Biochemist: How does a binder cover exposed hydrophobic side chains while also satisfying the charges and backbone groups around them? That is the problem at this site, a patch of helices and loops on a dienelactone hydrolase domain-containing protein from leotiomyceta.

The target sequence is MSSPQKVTFLSRNYKIAGHFYPPVAGSPDRSGAAIVIAHPWTSIKEQSPANYARMLTQAGFTCLTYDAAYQGESEGEPRDLEDPYQRVEDIKCAVTYLVSRKDVDSEKIGVLGICAAGGYAPFAAQTDLRIKACATSAAVCAGVMARRGFDKDSSNLDILKTQLEAAGKDRNSDVGGEKVPIVHMLPEKPEDAPAQFPDSFRDLMNYYRTPRAFHPRATNTCLPRSWDIMGNFDAFVHIDMISPRPLLMITGTKAATKWFSEDAVAKAKEPKELYVVDGLTHADLYDKVNDAGAKCVEFFARSL

The starting minibinder, 67 residues long, is LKPLEKMVDDLDPEDYTEKQTIWPPFIMFEAYKNAKSEEEKKEVVRLYKLSIEKVFKNFQKLEKKKQ

The predicted pose of the binder on its target:
Amino acid sequence: MSSPQKVTFLSRNYKIAGHFYPPVAGSPDRSGAAIVIAHPWTSIKEQSPANYARMLTQAGFTCLTYDAAYQGESEGEPRDLEDPYQRVEDIKCAVTYLVSRKDVDSEKIGVLGICAAGGYAPFAAQTDLRIKACATSAAVCAGVMARRGFDKDSSNLDILKTQLEAAGKDRNSDVGGEKVPIVHMLPEKPEDAPAQFPDSFRDLMNYYRTPRAFHPRATNTCLPRSWDIMGNFDAFVHIDMISPRPLLMITGTKAATKWFSEDAVAKAKEPKELYVVDGLTHADLYDKVNDAGAKCVEFFARSL
Amino acid sequence: LKPLEKMVDDLDPEDYTEKQTIWPPFIMFEAYKNAKSEEEKKEVVRLYKLSIEKVFKNFQKLEKKKQ
């Protein structure tokens, strides 16, 4: 299996590190159809996006994966900032990069967003008409995650405000305030997790913090100021604007985040599809991609 | 509450490492949801605030040693 081509493109003034995947030799002719694939929160282009890119290129599609601004090999300071609006901009700039290529048909560009990017990709598609088809896997809205975590029915303003106080201190460190520590999202090692650790959280730890998917550039860290940017973001409130461009949202029967996709598809207009993979958790959708990847192939073949 | 209390207790300044961290809020949302009384809910919030205070204090001690 060949390595992807290293490429760069600009998102505002940040140089974005990308991996360009041409179609596999002998694969079906897709006439330059191409797919931008955006990574989860605290992830990188070499993790889940690469798994979907390999399946899509075997089916004849061109793929582009990349590290978000502030993260991985991409430029941007401060490091490990999660800014939903910049993440959306990065998607739109990745589309612009694909438009500039002679081997891509600018009328046949789609997007696939994974986890948090499953919010960012539909958010981008709402207003960027160059995105002709939108797919997600294990979608999460970063704003809802900040306000409620993964539970659609819970919220507590004091918990959110406590994190927002830390965010304010983080910002003030820019102008002489006390330095504050970065957030570590998961225990660094599986043995550091207590036995009563929630299953949804253990699911992510078993992916990111074990040989399953560990990568040194997936740092397990996020700047505290990120929470005041995420806190009022809403990925899906205008998801109906994607219609009549097609929308596919993929989730799993054991995914703690399944309800994000269910609610988003309910708000969307036709053509739309919710596809639920039996037996998969949230993190399983990152690397057990045979069913979900095949569904993406079918969707983009009929839509691009 | 007892696993959360232990996690806060384990933030002892005498054993501080750079791996101590502000807990992500979504763990606290789960603990808050599962609390069985208003007193337990208040305790989840108190423990979260205390954990952040301990981590900040320990981090500042480490930063001063680097100077």

Structural biologist: Every structure and binding outcome here is computed rather than measured. Each mutant is compared with the template, the best design so far, beginning with that minibinder.

Biochemist: Where does the binder mutant P3Q+T21S+Q60S stand relative to the template?

Structural biologist: Level with it in predicted binding. Q3 touches target Q196 as the proline does. S21 stays against target H184 but loses the hydrogen bonds to the backbone of I182 and H184. S60 loses the bond to the target's K179 backbone and only grazes E178. These bonds seem dispensable here, and the template stays.

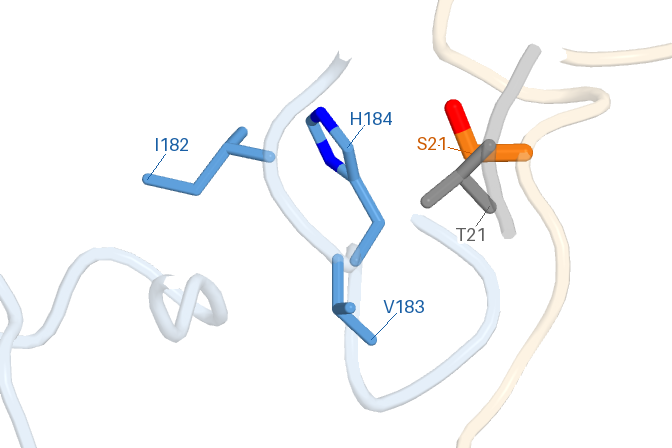
T21S beside target I182, V183 and H184, with the old side chain gray, the new one orange and target residues blue. Throughout, dashed lines are the polar contacts of just the one model drawn; the text counts only contacts that most of the models share.

Biochemist: Tell me if F29M compromises binding.

Structural biologist: No, predicted binding is intact. In the binder's second helix, F29 covers target A146 through G149, N156 and I159. Methionine reaches only target R147, R148 and I159, which apparently suffices, but the template keeps F29.

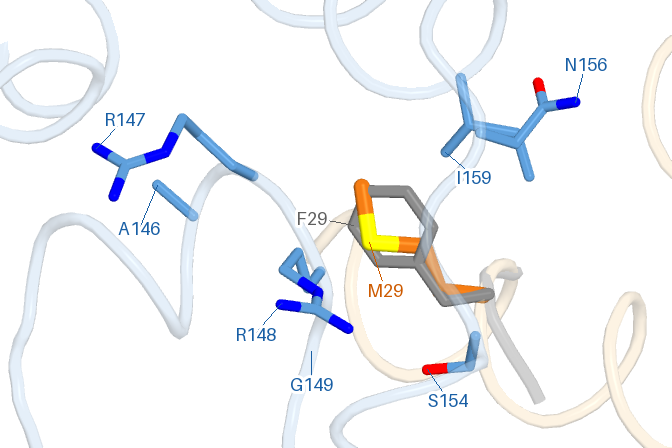
F29M with target A146 through G149, N156 and I159.

Biochemist: Following W23G, how does the binder compare?

Structural biologist: It is predicted to bind comparably. Neither residue makes a lasting target contact from this loop position, so the indole seems to contribute little. Binder K19 picks up target E188, but the change is not kept.

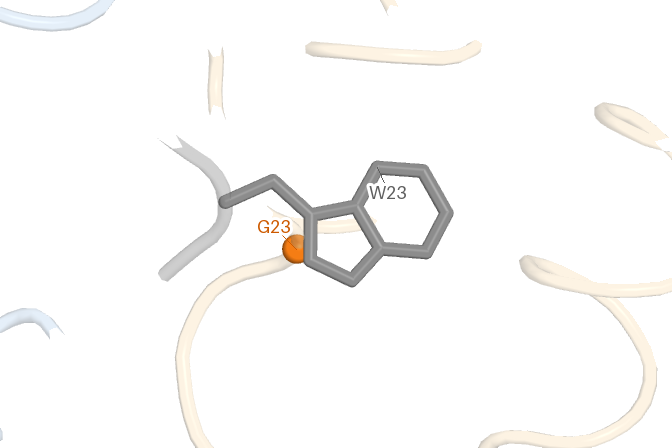
W23G, with no target residue close enough to draw.

Biochemist: Is W23Y+V55F+F56W an improvement?

Structural biologist: No, a predicted step backward. In the template's third helix, V55 touches target P181, and F56 lies against target A166, K169, V180 and P181. The mutant cannot be placed reliably on the target. Larger rings may crowd that patch, though no single change can be blamed.

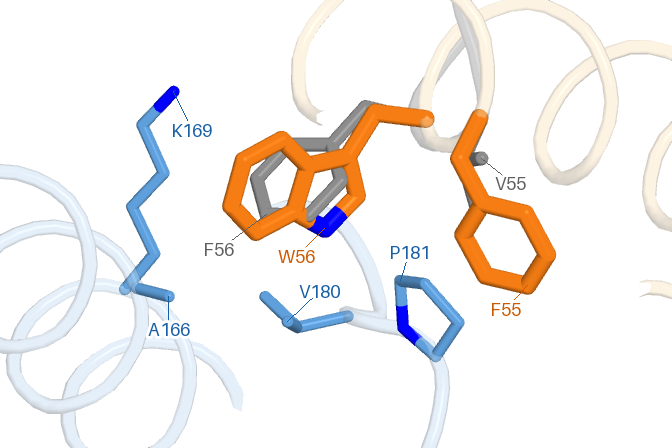
F56W and V55F with target A166, K169, V180 and P181.

Biochemist: Would the binder bind better or worse after P25Y?

Structural biologist: Neither, it is expected to be similar. The tyrosine, in the second helix, keeps proline's contacts with target Q163 and W227, adds I159 and hydrogen-bonds to the A146 backbone. Binder W23 also gains contacts, but T21, I22 and P24 lose their packing against target H184, P181 and M185, respectively. Gains and losses may cancel, and P25 stays.

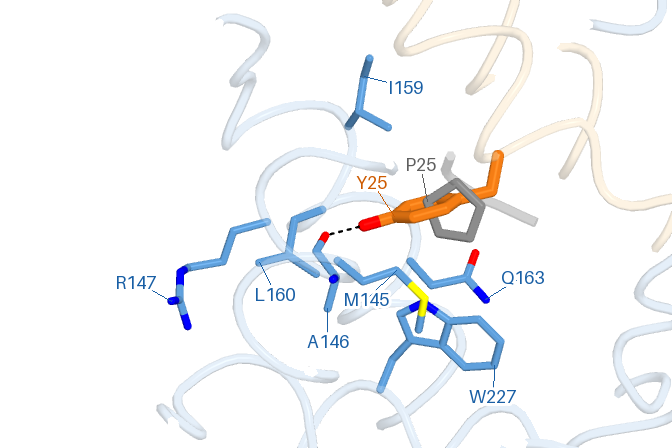
P25Y with target A146, I159, Q163 and W227.

Biochemist: Tell me what K19N does to affinity.

Structural biologist: It leaves predicted affinity about unchanged. Neither loop residue holds steadily to the target, which probably explains it. Binder Y48 gains packing against target Q163, and the template stands.

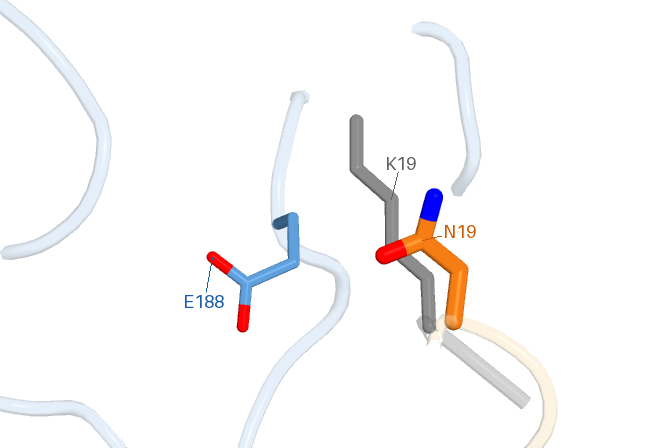
K19N near target E188.

Biochemist: Where does Y48F stand?

Structural biologist: Level with the template in the predictions, so it is not adopted. The ring, in the third helix, still rests on target I159 and T162. The hydroxyl's bond to target Q163 goes, as does binder F26's contact with target M185. The ring plausibly matters more than its hydroxyl.

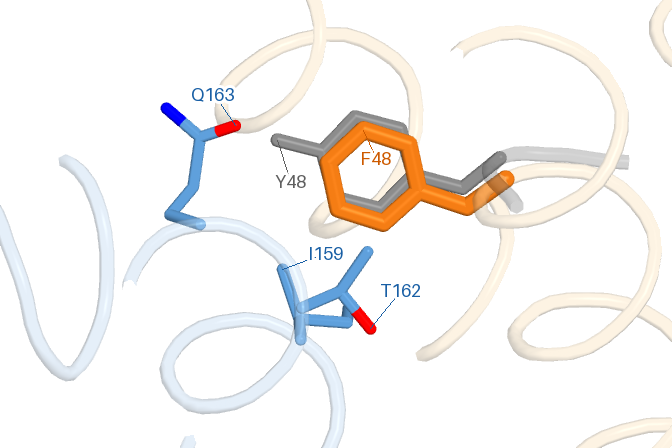
Y48F with target I159, T162 and Q163.

Biochemist: Does F29A+I52R+F56R compromise binding?

Structural biologist: Yes, predicted binding suffers, and no dependable arrangement of the complex emerges. Alanine removes the ring covering target G149 and I159. Arginines replace I52, which skims target T162 and Q163, and F56, which meets target V180 and P181. Lost nonpolar packing and positive charge near target K169 could both contribute.

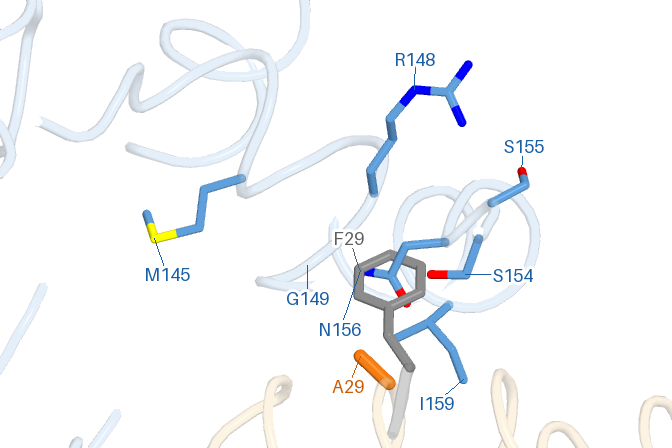
F29A with target R148, G149, N156 and I159.

Biochemist: Following W23G+P24L+F29M, how does the binder compare?

Structural biologist: It is predicted to bind better and becomes the template. The binder shifts, and G23 forms a backbone-to-backbone hydrogen bond with target H184. L24 gives up proline's contact with target M185, while M29 touches only target N156. Binder E18 and I22 now reach target H184 and P187, respectively. Neither W23G nor F29M helps alone, so the gain seems to need P24L or the combination. Perhaps adding glycine and removing proline lets the backbone settle against the target loop.

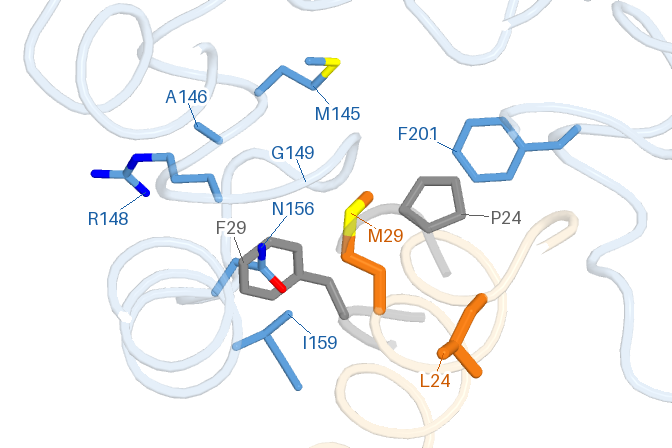
F29M and P24L with target M145, G149, N156, I159 and F201.

Biochemist: Is F26Y+V44L+Y48L an improvement?

Structural biologist: No, it is a large predicted step backward, with no trustworthy placement. The template's F26 sits among target M185, P198 and F201, where a hydroxyl could be costly to bury. Leucines also replace V44, which brushes target I159, and Y48, whose ring spans target I159, T162 and Q163. The effects cannot be separated.

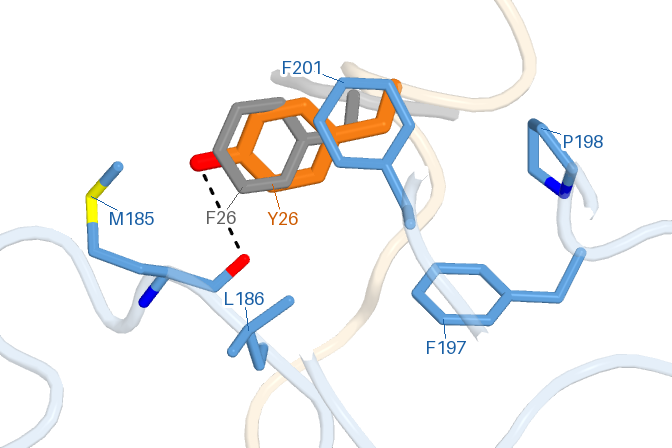
F26Y with target M185, L186, F197, P198 and F201.

Biochemist: Would binding be better or worse after P3A+I22H+P25L?

Structural biologist: Better, by prediction, and all three are carried forward. H22 keeps isoleucine's contact with target P187, adds H184 and E188, and hydrogen-bonds to the E188 backbone. L25 reaches target Q163 and W227, whereas proline touches V183. A3 stays against target Q196 without the backbone bond. The new loop bond and leucine packing may share the credit.

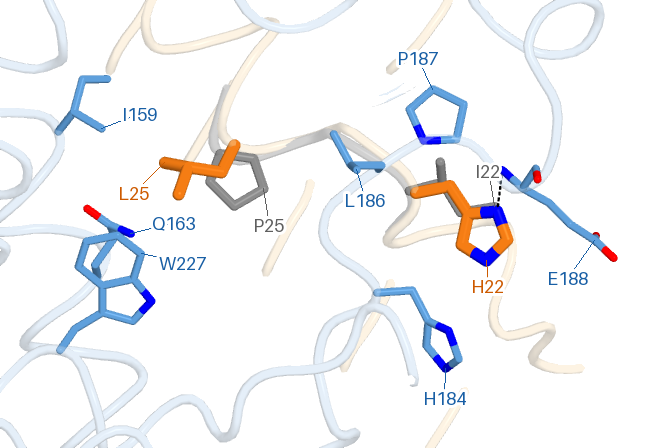
I22H and P25L with target Q163, H184, P187, E188 and W227.

Biochemist: What does K19H+G23E+F59W do to affinity?

Structural biologist: It lowers predicted affinity sharply. G23's backbone bond, now to target M185, gives way to a glutamate against nonpolar target P187 and F197, probably a poor home for a charge. H19 gains packing with target H184 and E188. W59 keeps phenylalanine's partners, but neighboring Q60 loses its hold on target E178 and K179, so the damage may have several sources.

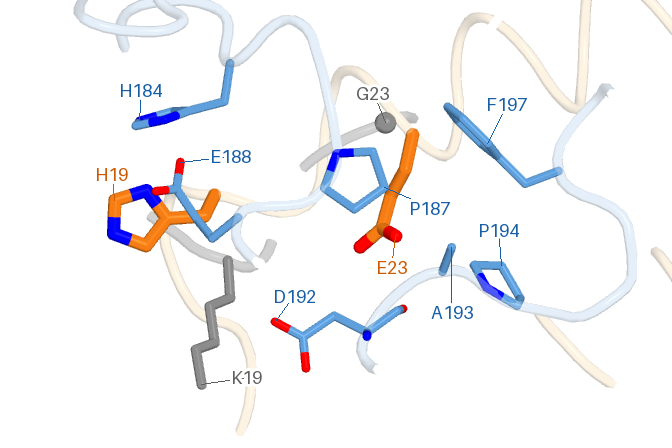
G23E and K19H with target H184, P187, E188 and F197.

Biochemist: Where does Y16F+L25P+F59V stand?

Structural biologist: Behind the template in predicted binding. F16 loses tyrosine's contact with target P181, and P25 trades target Q163 and W227 for V183. V59 retains target P181 but not K179 or V180. Thinner coverage of that loop may be the cost, despite a new salt bridge between binder K19 and target E188.

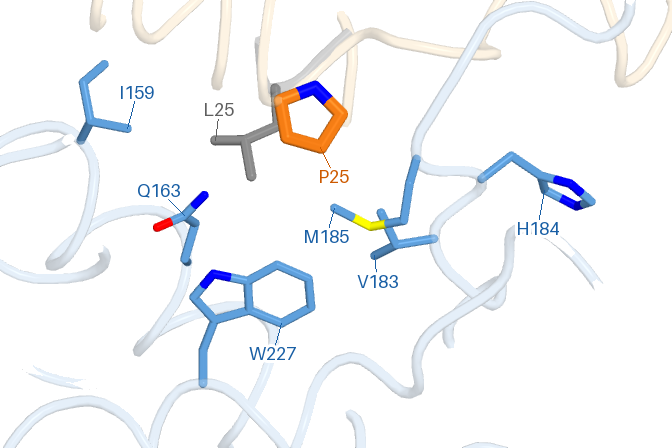
L25P with target Q163, V183, M185 and W227.

Biochemist: Tell me if H22E compromises binding.

Structural biologist: It doesn't; it strengthens predicted binding and joins the template. Glutamate keeps the packing against target P187 and E188 and the bond to the E188 backbone. It loses contact with target H184, as binder E18 loses its hydrogen bond there, and brings a like charge near target E188. The contacts don't explain this gain.

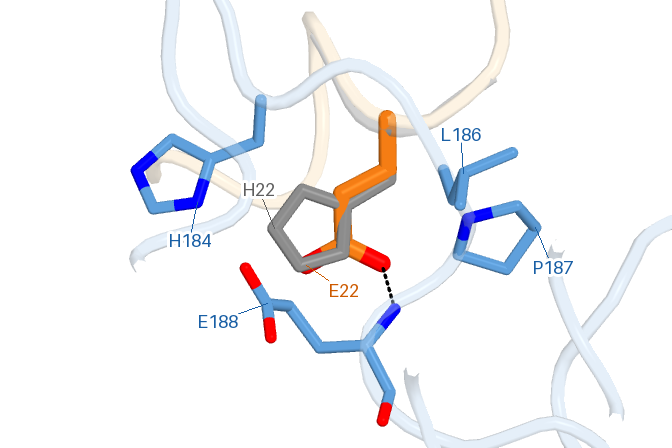
H22E with target H184, L186, P187 and E188.

Biochemist: Following L25P alone, how does the binder compare?

Structural biologist: It is expected to bind comparably, so L25 stays. Proline exchanges target Q163 and W227 for V183 and M185. Binder G23 loses its bond to target M185, while Y48 gains one to target Q163. This tolerance suggests that Y16F+L25P+F59V suffers mainly from its other changes, though the templates differ.

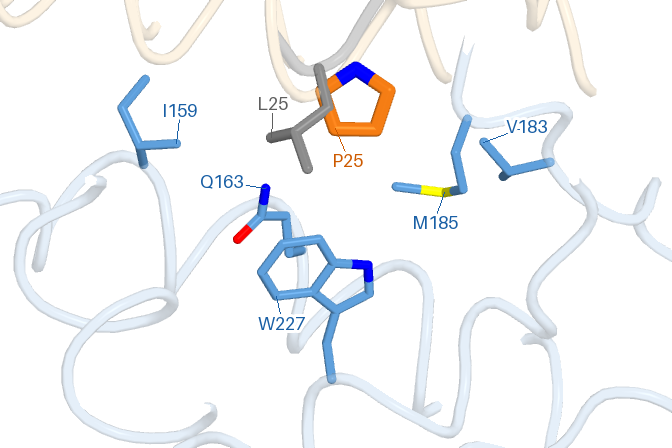
L25P with target I159, Q163, V183, M185 and W227.

Biochemist: Which design ranks highest overall?

Structural biologist: The one carrying P3A+I22E+W23G+P24L+P25L+F29M, predicted to bind far better than the start, with a confidently modelled interface.

Its sequence is LKALEKMVDDLDPEDYTEKQTEGLLFIMMEAYKNAKSEEEKKEVVRLYKLSIEKVFKNFQKLEKKKQ

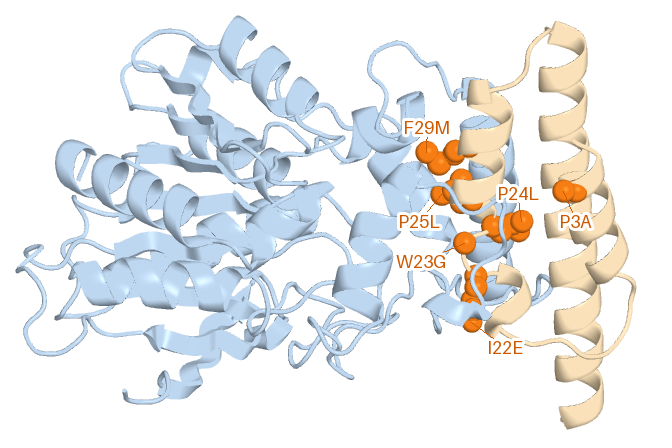
The whole final complex, with the target pale blue, the binder pale orange and side chains that differ from the start as orange spheres.

Biochemist: What does this target want from a binder?

Structural biologist: The predictions favor a binder loop that bonds to the target's backbone, with glycine at 23 beside target H184 and M185, and glutamate at 22 reaching target E188. Nonpolar packing surrounds it. Binder F26 and I27 cover the region around target F197, an aromatic ring at 48 lies over target I159 and T162, and F56 and F59 cover target V180 and P181, with Y16 alongside.

Binder position 25 accepts proline, leucine or tyrosine, and 29 phenylalanine or methionine, in the templates where they appear. The predictions disfavor mutants that put charge at 23 or 56, add a hydroxyl at 26, remove the ring at 48, or resize 56 and 59. Each of those warnings comes from combined changes, so none is established for a single position.